The target is an EthD domain-containing protein.

Target sequence: MYVSLAFLKRNPNLTQQEFMDYWINVHAPMCRRILQPFGCRRYTATFPVASSAQATEGLGLDAVVQLAFDTKEQMEEALASPDFGVEERRKSSAHVFDLTAMRDMVGREHDALL

Starting antibody Fv, numbered sequentially along each chain: VH: DVQLQESGPGLVKPSQSLSLTCSVTGYSSSKGGGSNWIRQFPGNKLEWMGYIFKSGIIHYNPSLKNRVSITRDTSKNQFFLKLNSVTAEDTARYYCTRGHRPFDYWGQGTLVTVSA VL: DIVMTQSQKFMSTSVGDRVSITCKASQNVFSFLAWYQQKPGQSPKLLIYSASNRQTGVPDRFTGSGSGTDFTLTINNMKSEDLADYFCQQGFFLSWTFGAGTKLELK

The two are predicted to dock like this:
């Protein structure tokens, strides 16, 4: 699988719970429909477990978002799409994330249990 | 910029297949998006039939009940529509288009009549 | 499928009028809404994308507005060349769907 990872901090105006709720209930449902035509196989967010002492001071992130595709071409086509520039998605991203802190990586996923 | 031209038989008998070709010309480096087939029925109703992307991802309108296939020949800048088991209800003007959300380039369309 | 409703099938108008054509989506499509113009014997032509953005070469008298479920195409200072069919189309939910069209006719 080819994957895109976004390493995200929440907008400082949001609590962690507000961030998670908005991403799950508002941001992701919209972006899922943007991604659907490109053959996206997984669209997930991983949120830190705040109750773990080892996780509280780890990477300093509020989420890691993953997009997964069967081929590199499908991933590249999706990521280059102007669909992500639509006003609502741009506003939604500015509301939920600290865009100045965003980092990303594209890569190939290896599943060692398969 | 980009020009699209449909070609194929204008008359098809019921229960047979219709096959159309879209030939694409002009410079298209500035835009991604899909290669689509859209048809317009005699009452002006428009129906999106499906697309194929540069990546090879294909989606079909489920209303076509798996009768449709879209293929391409990238070496000739062409893509194709095949619609199986046609009836008189498939009589329409068939357009090929470029784009995705929206469709910014349209061919002139070709009329296909399904008649015994 | 998302149903796009253009409640007015025909609209009578005169040159110079302000004309508003409406489109309602059966579900929230955000701003993934386009408007097309089709003159007799021609293919559809994109006018407005993302609800309110004019396509290159479209005159300023065409404006799109709305978001969510309720959308309007407005033609200010209607001209005889604007007599055509107008279709809305949603691009949020796959499969893409069109309204049934609104025909502008001369009064």
């Amino acid at each position: 699988m080819y994957v895109s990872l976004a390493f995200l901090k929440r907008n400082p105006n949001l609590t962690q719970q507000e961030f998670m709720d908005y991403w799950i209930n508002v941001h992701a449902p919209m972006c899922r429909r943007i991604l659907q035509p490109f053959g996206c196989r997984r669209y997930t967010a991983t949120f830190p477990v705040a109750s773990s002492a080892q996780a509280t001071e780890g990477l300093g992130l509020d989420a890691v978002v993953q997009l997964a595709f069967d081929t590199k071409e499908q991933m590249e086509e999706a990521l280059a799409s102007p669909d992500f520039g639509v006003e609502e998605r741009r506003k939604s991203s500015a509301h939920v994330f600290d865009l100045t802190a965003m980092r990303d990586m594209v890569g190939r996923e290896h599943d060692a249990l398969l | 910029d980009v020009q699209l031209q449909e070609s194929g038989p204008g008359l098809v008998k019921p229960s047979q297949s219709l096959s159309l070709t879209c030939s694409v010309t002009g410079y298209s480096s500035s835009k991604g998006g899909g290669s689509n087939w859209i048809r317009q029925f005699p009452g002006n109703k428009l129906e999106w039939m499906g697309y194929i992307f540069k990546s090879g991802i294909i989606h079909y309108n489920p209303s076509l009940k798996n009768r449709v296939s879209i293929t391409r020949d990238t070496s000739k800048n062409q893509f194709f529509l095949k619609l199986n088991s046609v009836t008189a209800e498939d009589t329409a003007r068939y357009y090929c288009t470029r784009g995705h959300r929206p469709f910014d380039y349209w061919g002139q369309g070709t009329l296909v009549t399904v008649s015994a | 499928d998302i149903v796009m409703t253009q409640s007015q099938k025909f609209m009578s108008t005169s040159v110079g009028d302000r004309v508003s054509i409406t489109c309602k989506a059966s579900q929230n499509v955000f701003s993934f809404l386009a408007w097309y113009q089709q003159k007799p014997g021609q293919s559809p032509k994109l006018l407005i994308y993302s609800a309110s953005n004019r396509q290159t070469g479209v005159p300023d008298r065409f404006t799109g507005s709305g978001s969510g479920t309720d959308f309007t195409l407005t033609i200010n200072n209607m001209k005889s060349e604007d007599l055509a069919d107008y279709f809305c189309q949603q691009g949020f939910f796959l499969s893409w769907t069109f309204g049934a069209g609104t025909k502008l006719e001369l009064k």

All structures and binding outcomes here are computed predictions, not measurements.

## Trial 1

With heavy-chain phenylalanine 53 to methionine and histidine 59 to asparagine, predicted affinity improves. Flexible Met53 lies against target Pro37, Phe38 and Glu77, as the phenyl ring did, while the smaller Asn59 largely gives up histidine's contact with Pro37. These contacts do not explain the gain. Both edits enter the baseline, the best design so far.

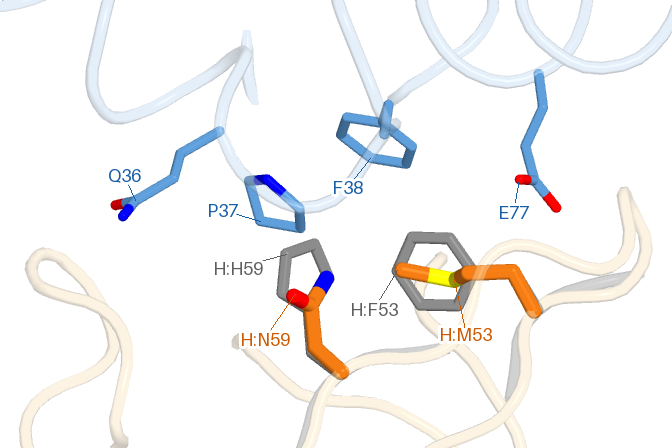
Heavy-chain phenylalanine 53 to methionine and histidine 59 to asparagine, with old side chains gray, new ones orange, and target Pro37, Phe38 and Glu77 blue. In every panel, a dashed line is a polar contact in that particular model; the text goes by what most predictions agree on, which may be fewer bonds.

## Trial 2

Heavy-chain methionine 53 to phenylalanine with isoleucine 57 to valine seems to leave predicted affinity intact. The restored ring meets the same target residues as methionine, and Val57, one carbon smaller, still reaches target Phe38, Gly39 and Gln74. Both sites appear to tolerate modest hydrophobic exchanges. The baseline stays.

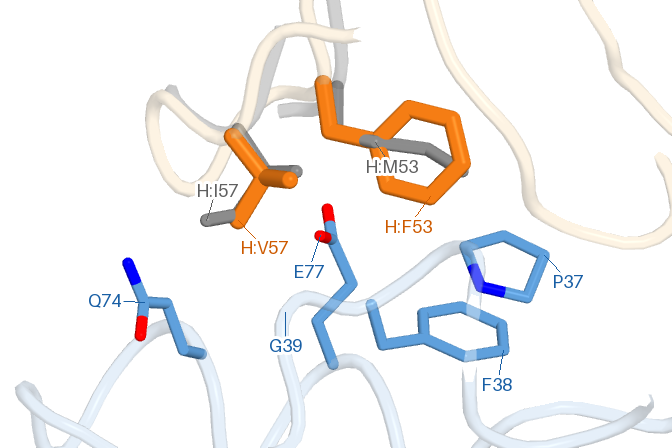
Heavy-chain methionine 53 to phenylalanine and isoleucine 57 to valine, near target Phe38, Gln74 and Glu77.

## Trial 3

Given heavy-chain glycine 32 to aspartate, serine 55 to lysine and asparagine 59 to glycine, plus light-chain serine 50 to asparagine, the antibody is predicted to bind far more loosely. No reliable complex emerges, so the new contacts are unknown. Baseline Ser55 fits against target Glu73, Gln74 and Glu77, hydrogen-bonding to the last. Lysine may be too long there despite its complementary charge, but no edit is isolated. All are discarded.

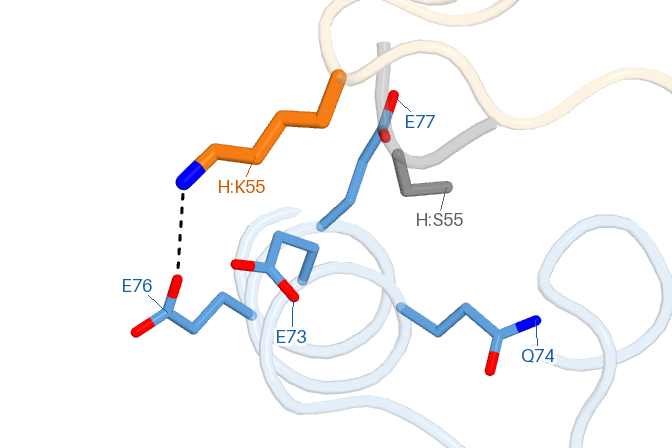
Heavy-chain serine 55 to lysine, near target Glu73, Gln74 and Glu77.

## Trial 4

Combining heavy-chain tyrosine 51 to leucine and arginine 101 to methionine with light-chain serine 50 to leucine is strongly unfavorable for modelled binding. Leu51 loses tyrosine's hydrogen bond to the backbone of target Pro37. Uncharged Met101 loses arginine's salt bridge to target Asp83 and its bonds to the Arg33 and Ile34 backbone. Leu50 now meets target Val86 and heavy-chain Asn59 bonds to Pro37, apparently too little compensation. The baseline stands.

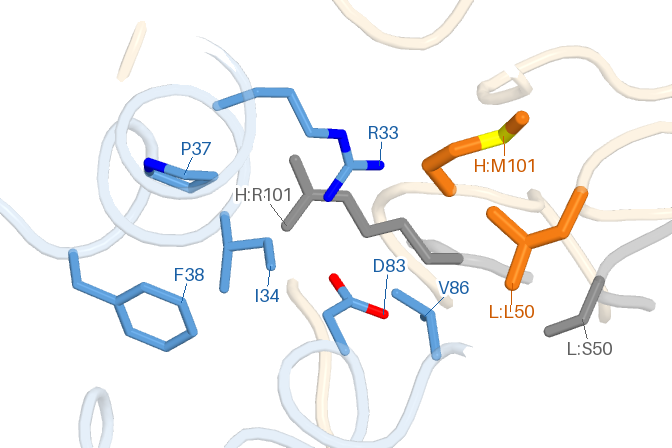
Heavy-chain arginine 101 to methionine and light-chain serine 50 to leucine, near target Ile34, Asp83 and Val86.

## Trial 5

Put simply, heavy-chain histidine 100 to phenylalanine and light-chain phenylalanine 30 to tyrosine are predicted to leave the binder sticking about as before. Phe100 loses histidine's hydrogen bond to target Asp83 but touches Pro37 as well as Phe38, perhaps an even trade. Tyr30 retains contact with target Met30 and Glu88. Neither edit is kept.

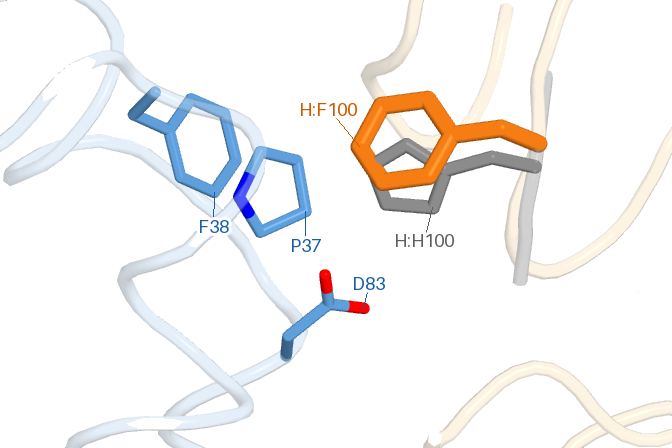
Heavy-chain histidine 100 to phenylalanine, near target Pro37, Phe38 and Asp83.

## Trial 6

For the variant with heavy-chain histidine 100 to isoleucine, heavy-chain arginine 101 to lysine and light-chain phenylalanine 92 to leucine, predicted affinity declines sharply. Ile100 makes no lasting contact. Lys101 preserves the salt bridge to target Asp83 but not arginine's bonds to the target backbone, and Leu92 reaches target Arg33 but no longer Met30. These losses probably add up, and the edits are dropped.

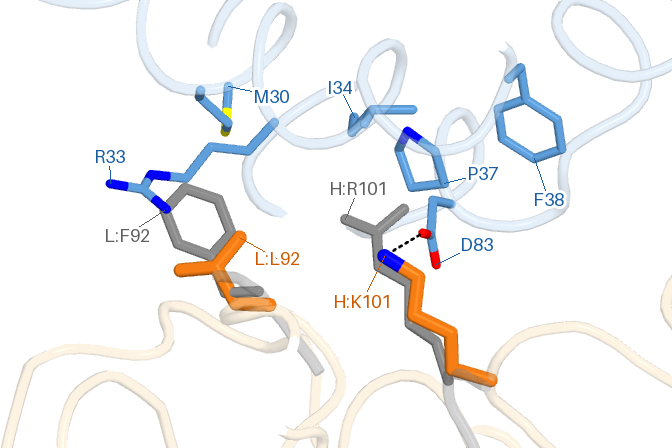
Heavy-chain arginine 101 to lysine and light-chain phenylalanine 92 to leucine, near target Met30, Arg33 and Asp83.

## Trial 7

Heavy-chain methionine 53 to tyrosine and isoleucine 57 to threonine, with light-chain phenylalanine 30 to isoleucine, seem to enhance predicted affinity. Tyr53 and Ile30 keep their predecessors' partners. Thr57 still rests on target Phe38 and now hydrogen-bonds to Gln74. Threonine's methyl and hydroxyl groups plausibly suit this mixed surface, though the gain cannot be assigned to one edit. All three join the baseline.

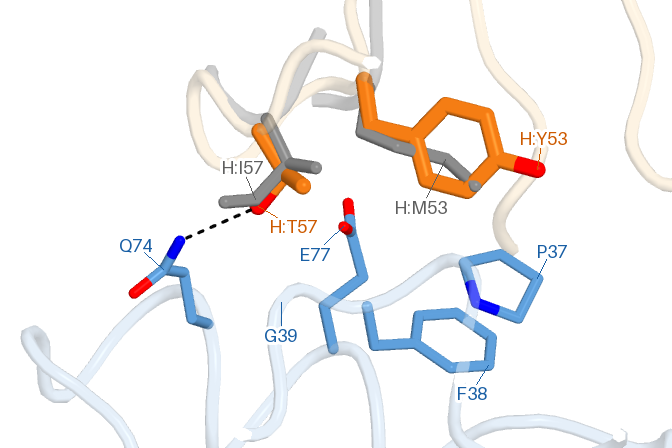
Heavy-chain isoleucine 57 to threonine and methionine 53 to tyrosine, near target Phe38, Gln74 and Glu77.

## Trial 8

With heavy-chain arginine 101 to asparagine and light-chain serine 95 to proline, the antibody is expected to bind much more loosely. The short, neutral Asn101 only grazes target Asp83, forfeiting the salt bridge and the bonds to the target backbone. Position 95 has no stable target contact before or after, so those losses are the likelier cause. The baseline is unchanged.

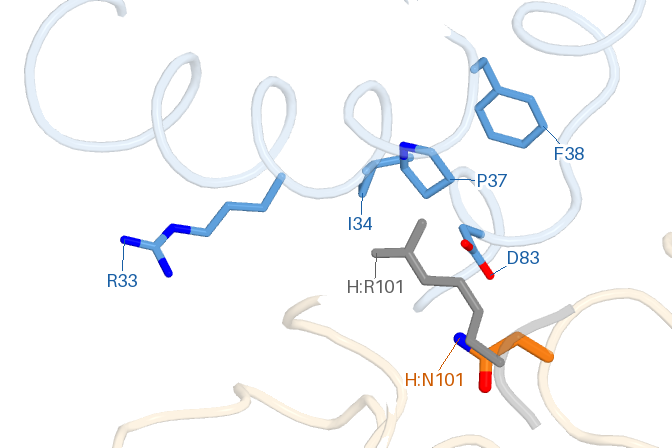
Heavy-chain arginine 101 to asparagine, near target Arg33, Ile34 and Asp83.

## Trial 9

Heavy-chain asparagine 59 to histidine, together with light-chain isoleucine 30 to tyrosine and serine 95 to proline, is unfavorable for computed binding. His59 gains contact with target Pro37 and a hydrogen bond to the Gln36 backbone, while heavy-chain Arg101 leaves Pro37. Tyr30 keeps target Met30 and Glu88 as partners, and Pro95 stays clear. The contacts offer no clear explanation, and nothing carries forward.

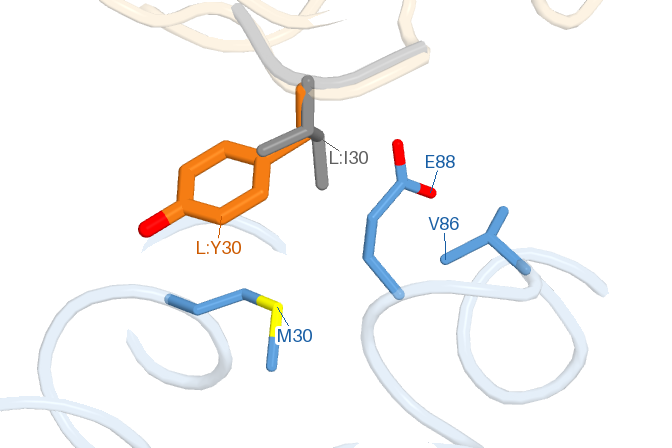
Light-chain isoleucine 30 to tyrosine, near target Met30 and Glu88.

## Trial 10

Heavy-chain glycine 32 to phenylalanine and light-chain serine 95 to proline leave the modelled binder sticking much as before. Where glycine had no consistent contact, Phe32 spreads across target Phe38, Glu77, Ala80, Ser81 and Pro82. However, heavy-chain Tyr53 slips off target Pro37 and light-chain Phe32 off target Ile34, possibly cancelling the benefit. The baseline remains.

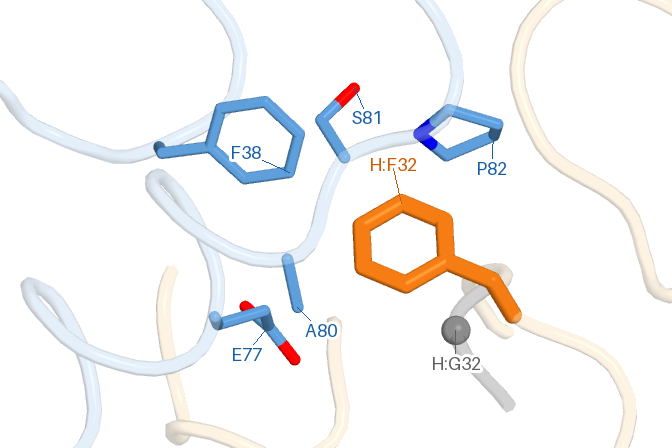
Heavy-chain glycine 32 to phenylalanine, near target Phe38, Ala80 and Pro82.

## Trial 11

For heavy-chain tyrosine 53 to tryptophan, histidine 100 to arginine and arginine 101 to lysine, plus light-chain phenylalanine 32 to threonine, predicted affinity falls steeply. The antibody cannot be placed with confidence. In the baseline, these residues together cover target Ile34, Pro37, Phe38 and Asp83, so reshaping them all may spoil the central fit. None is retained.

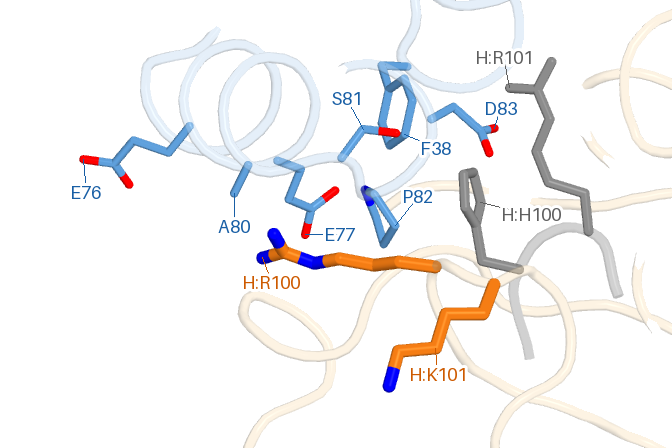
Heavy-chain histidine 100 to arginine and arginine 101 to lysine, near target Phe38, Glu77 and Asp83.

## Trial 12

Heavy-chain lysine 54 to arginine with light-chain phenylalanine 93 to proline seems to diminish predicted affinity greatly. The bound arrangement is too uncertain to interpret. Baseline Lys54 bonds to target Glu77 through its backbone, which arginine could also do. Proline removes the ring resting on target Arg33 and constrains the loop, making it the likelier, though unproven, cause. Both edits are set aside.

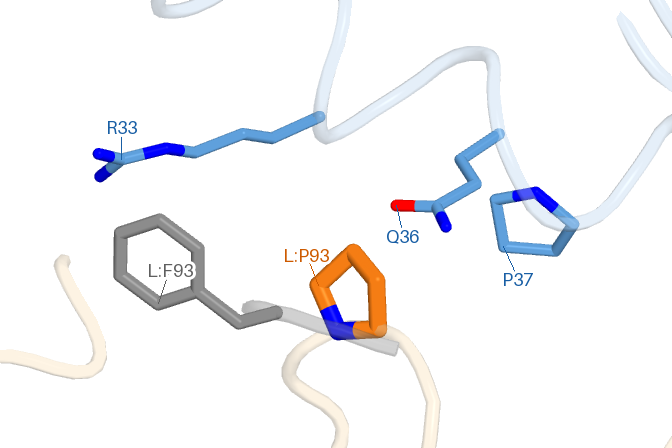
Light-chain phenylalanine 93 to proline, near target Arg33 and Gln36.

## Trial 13

After heavy-chain tyrosine 51 to arginine and light-chain leucine 94 to phenylalanine, the antibody is predicted to bind far more loosely. Phe94 meets target Gln36 as leucine did, but Arg51 scarcely reaches target Pro37. As in trial 4, heavy-chain Asn59 takes over the hydrogen bond to Pro37 without rescuing the design, suggesting that tyrosine's ring matters too. The baseline holds.

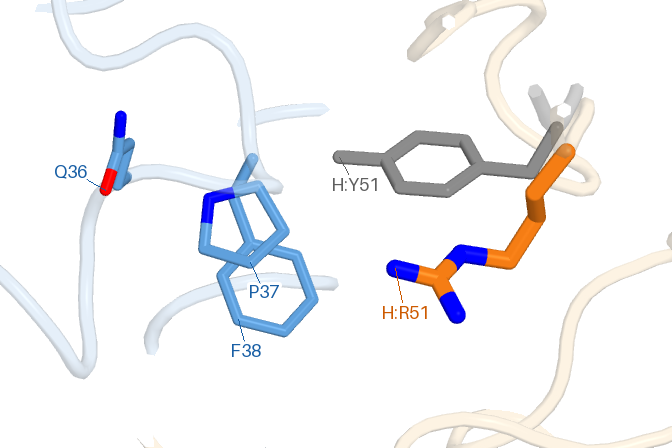
Heavy-chain tyrosine 51 to arginine, near target Gln36, Pro37 and Phe38.

## Trial 14

Combining heavy-chain glycine 32 to phenylalanine, arginine 101 to asparagine and proline 102 to isoleucine with light-chain serine 95 to proline is favorable for predicted binding. The new Phe32 covers the same patch as in trial 10. Asn101 lacks arginine's salt bridge but, unlike in trial 8, hydrogen-bonds to target Asp83. Neither Ile102 nor Pro95 steadily touches the target. Removing Pro102 may let the loop position Asn101 better, though that edit is not tested alone. All four enter the baseline.

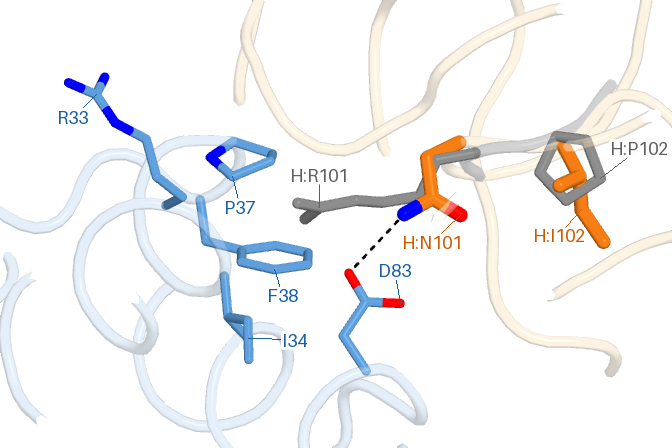
Heavy-chain arginine 101 to asparagine and proline 102 to isoleucine, near target Ile34, Pro37 and Asp83.

## Trial 15

Put simply, light-chain serine 31 to lysine and phenylalanine 92 to arginine are predicted to make the binder stick far less tightly. No dependable structure of the complex results. Baseline Ser31 hydrogen-bonds to target Glu88, and Phe92 lies against target Met30 and Arg33. Lysine may overshoot its partner, while arginine may be repelled by Arg33. Neither is adopted.

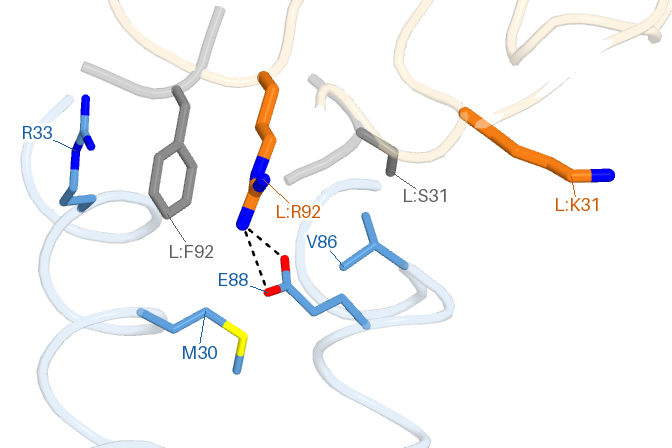
Light-chain phenylalanine 92 to arginine and serine 31 to lysine, near target Met30, Arg33 and Glu88.

## The resulting design

The best design carries the edits of trials 1, 7 and 14, with tyrosine superseding methionine at heavy-chain position 53. It is predicted to bind far better than the start, with a confidently modelled interface.

Final sequence: VH: DVQLQESGPGLVKPSQSLSLTCSVTGYSSSKFGGSNWIRQFPGNKLEWMGYIYKSGTINYNPSLKNRVSITRDTSKNQFFLKLNSVTAEDTARYYCTRGHNIFDYWGQGTLVTVSA VL: DIVMTQSQKFMSTSVGDRVSITCKASQNVISFLAWYQQKPGQSPKLLIYSASNRQTGVPDRFTGSGSGTDFTLTINNMKSEDLADYFCQQGFFLPWTFGAGTKLELK

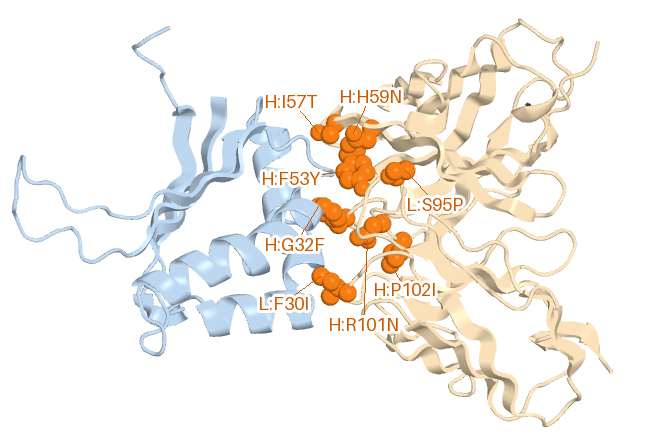
The final complex, with the target pale blue, the binder pale orange and side chains that differ from the start as orange spheres.

The predictions favor aromatic cover around target Pro37 and Phe38, supplied by heavy-chain Phe32, Tyr51, Tyr53 and His100 and light-chain Trp96. They also favor hydrophobic side chains at light-chain positions 30, 32, 92 and 93, over target Met30, Arg33, Ile34 and Val86. Compact hydrogen-bonding residues suit the polar sites: heavy-chain Ser55 for target Glu77, heavy-chain Thr57 for target Gln74, and light-chain Ser31 for target Glu88. Target Asp83 pairs with heavy-chain His100 and with either Arg101 or, alongside the other edits of trial 14, Asn101.

Although every trial combines edits, the predictions argue against replacing heavy-chain Tyr51, putting lysine in place of those two serines, or removing the light-chain rings at 32, 92 and 93. They also favor judging a side chain together with its neighbors, since more contact alone does not ensure tighter predicted binding.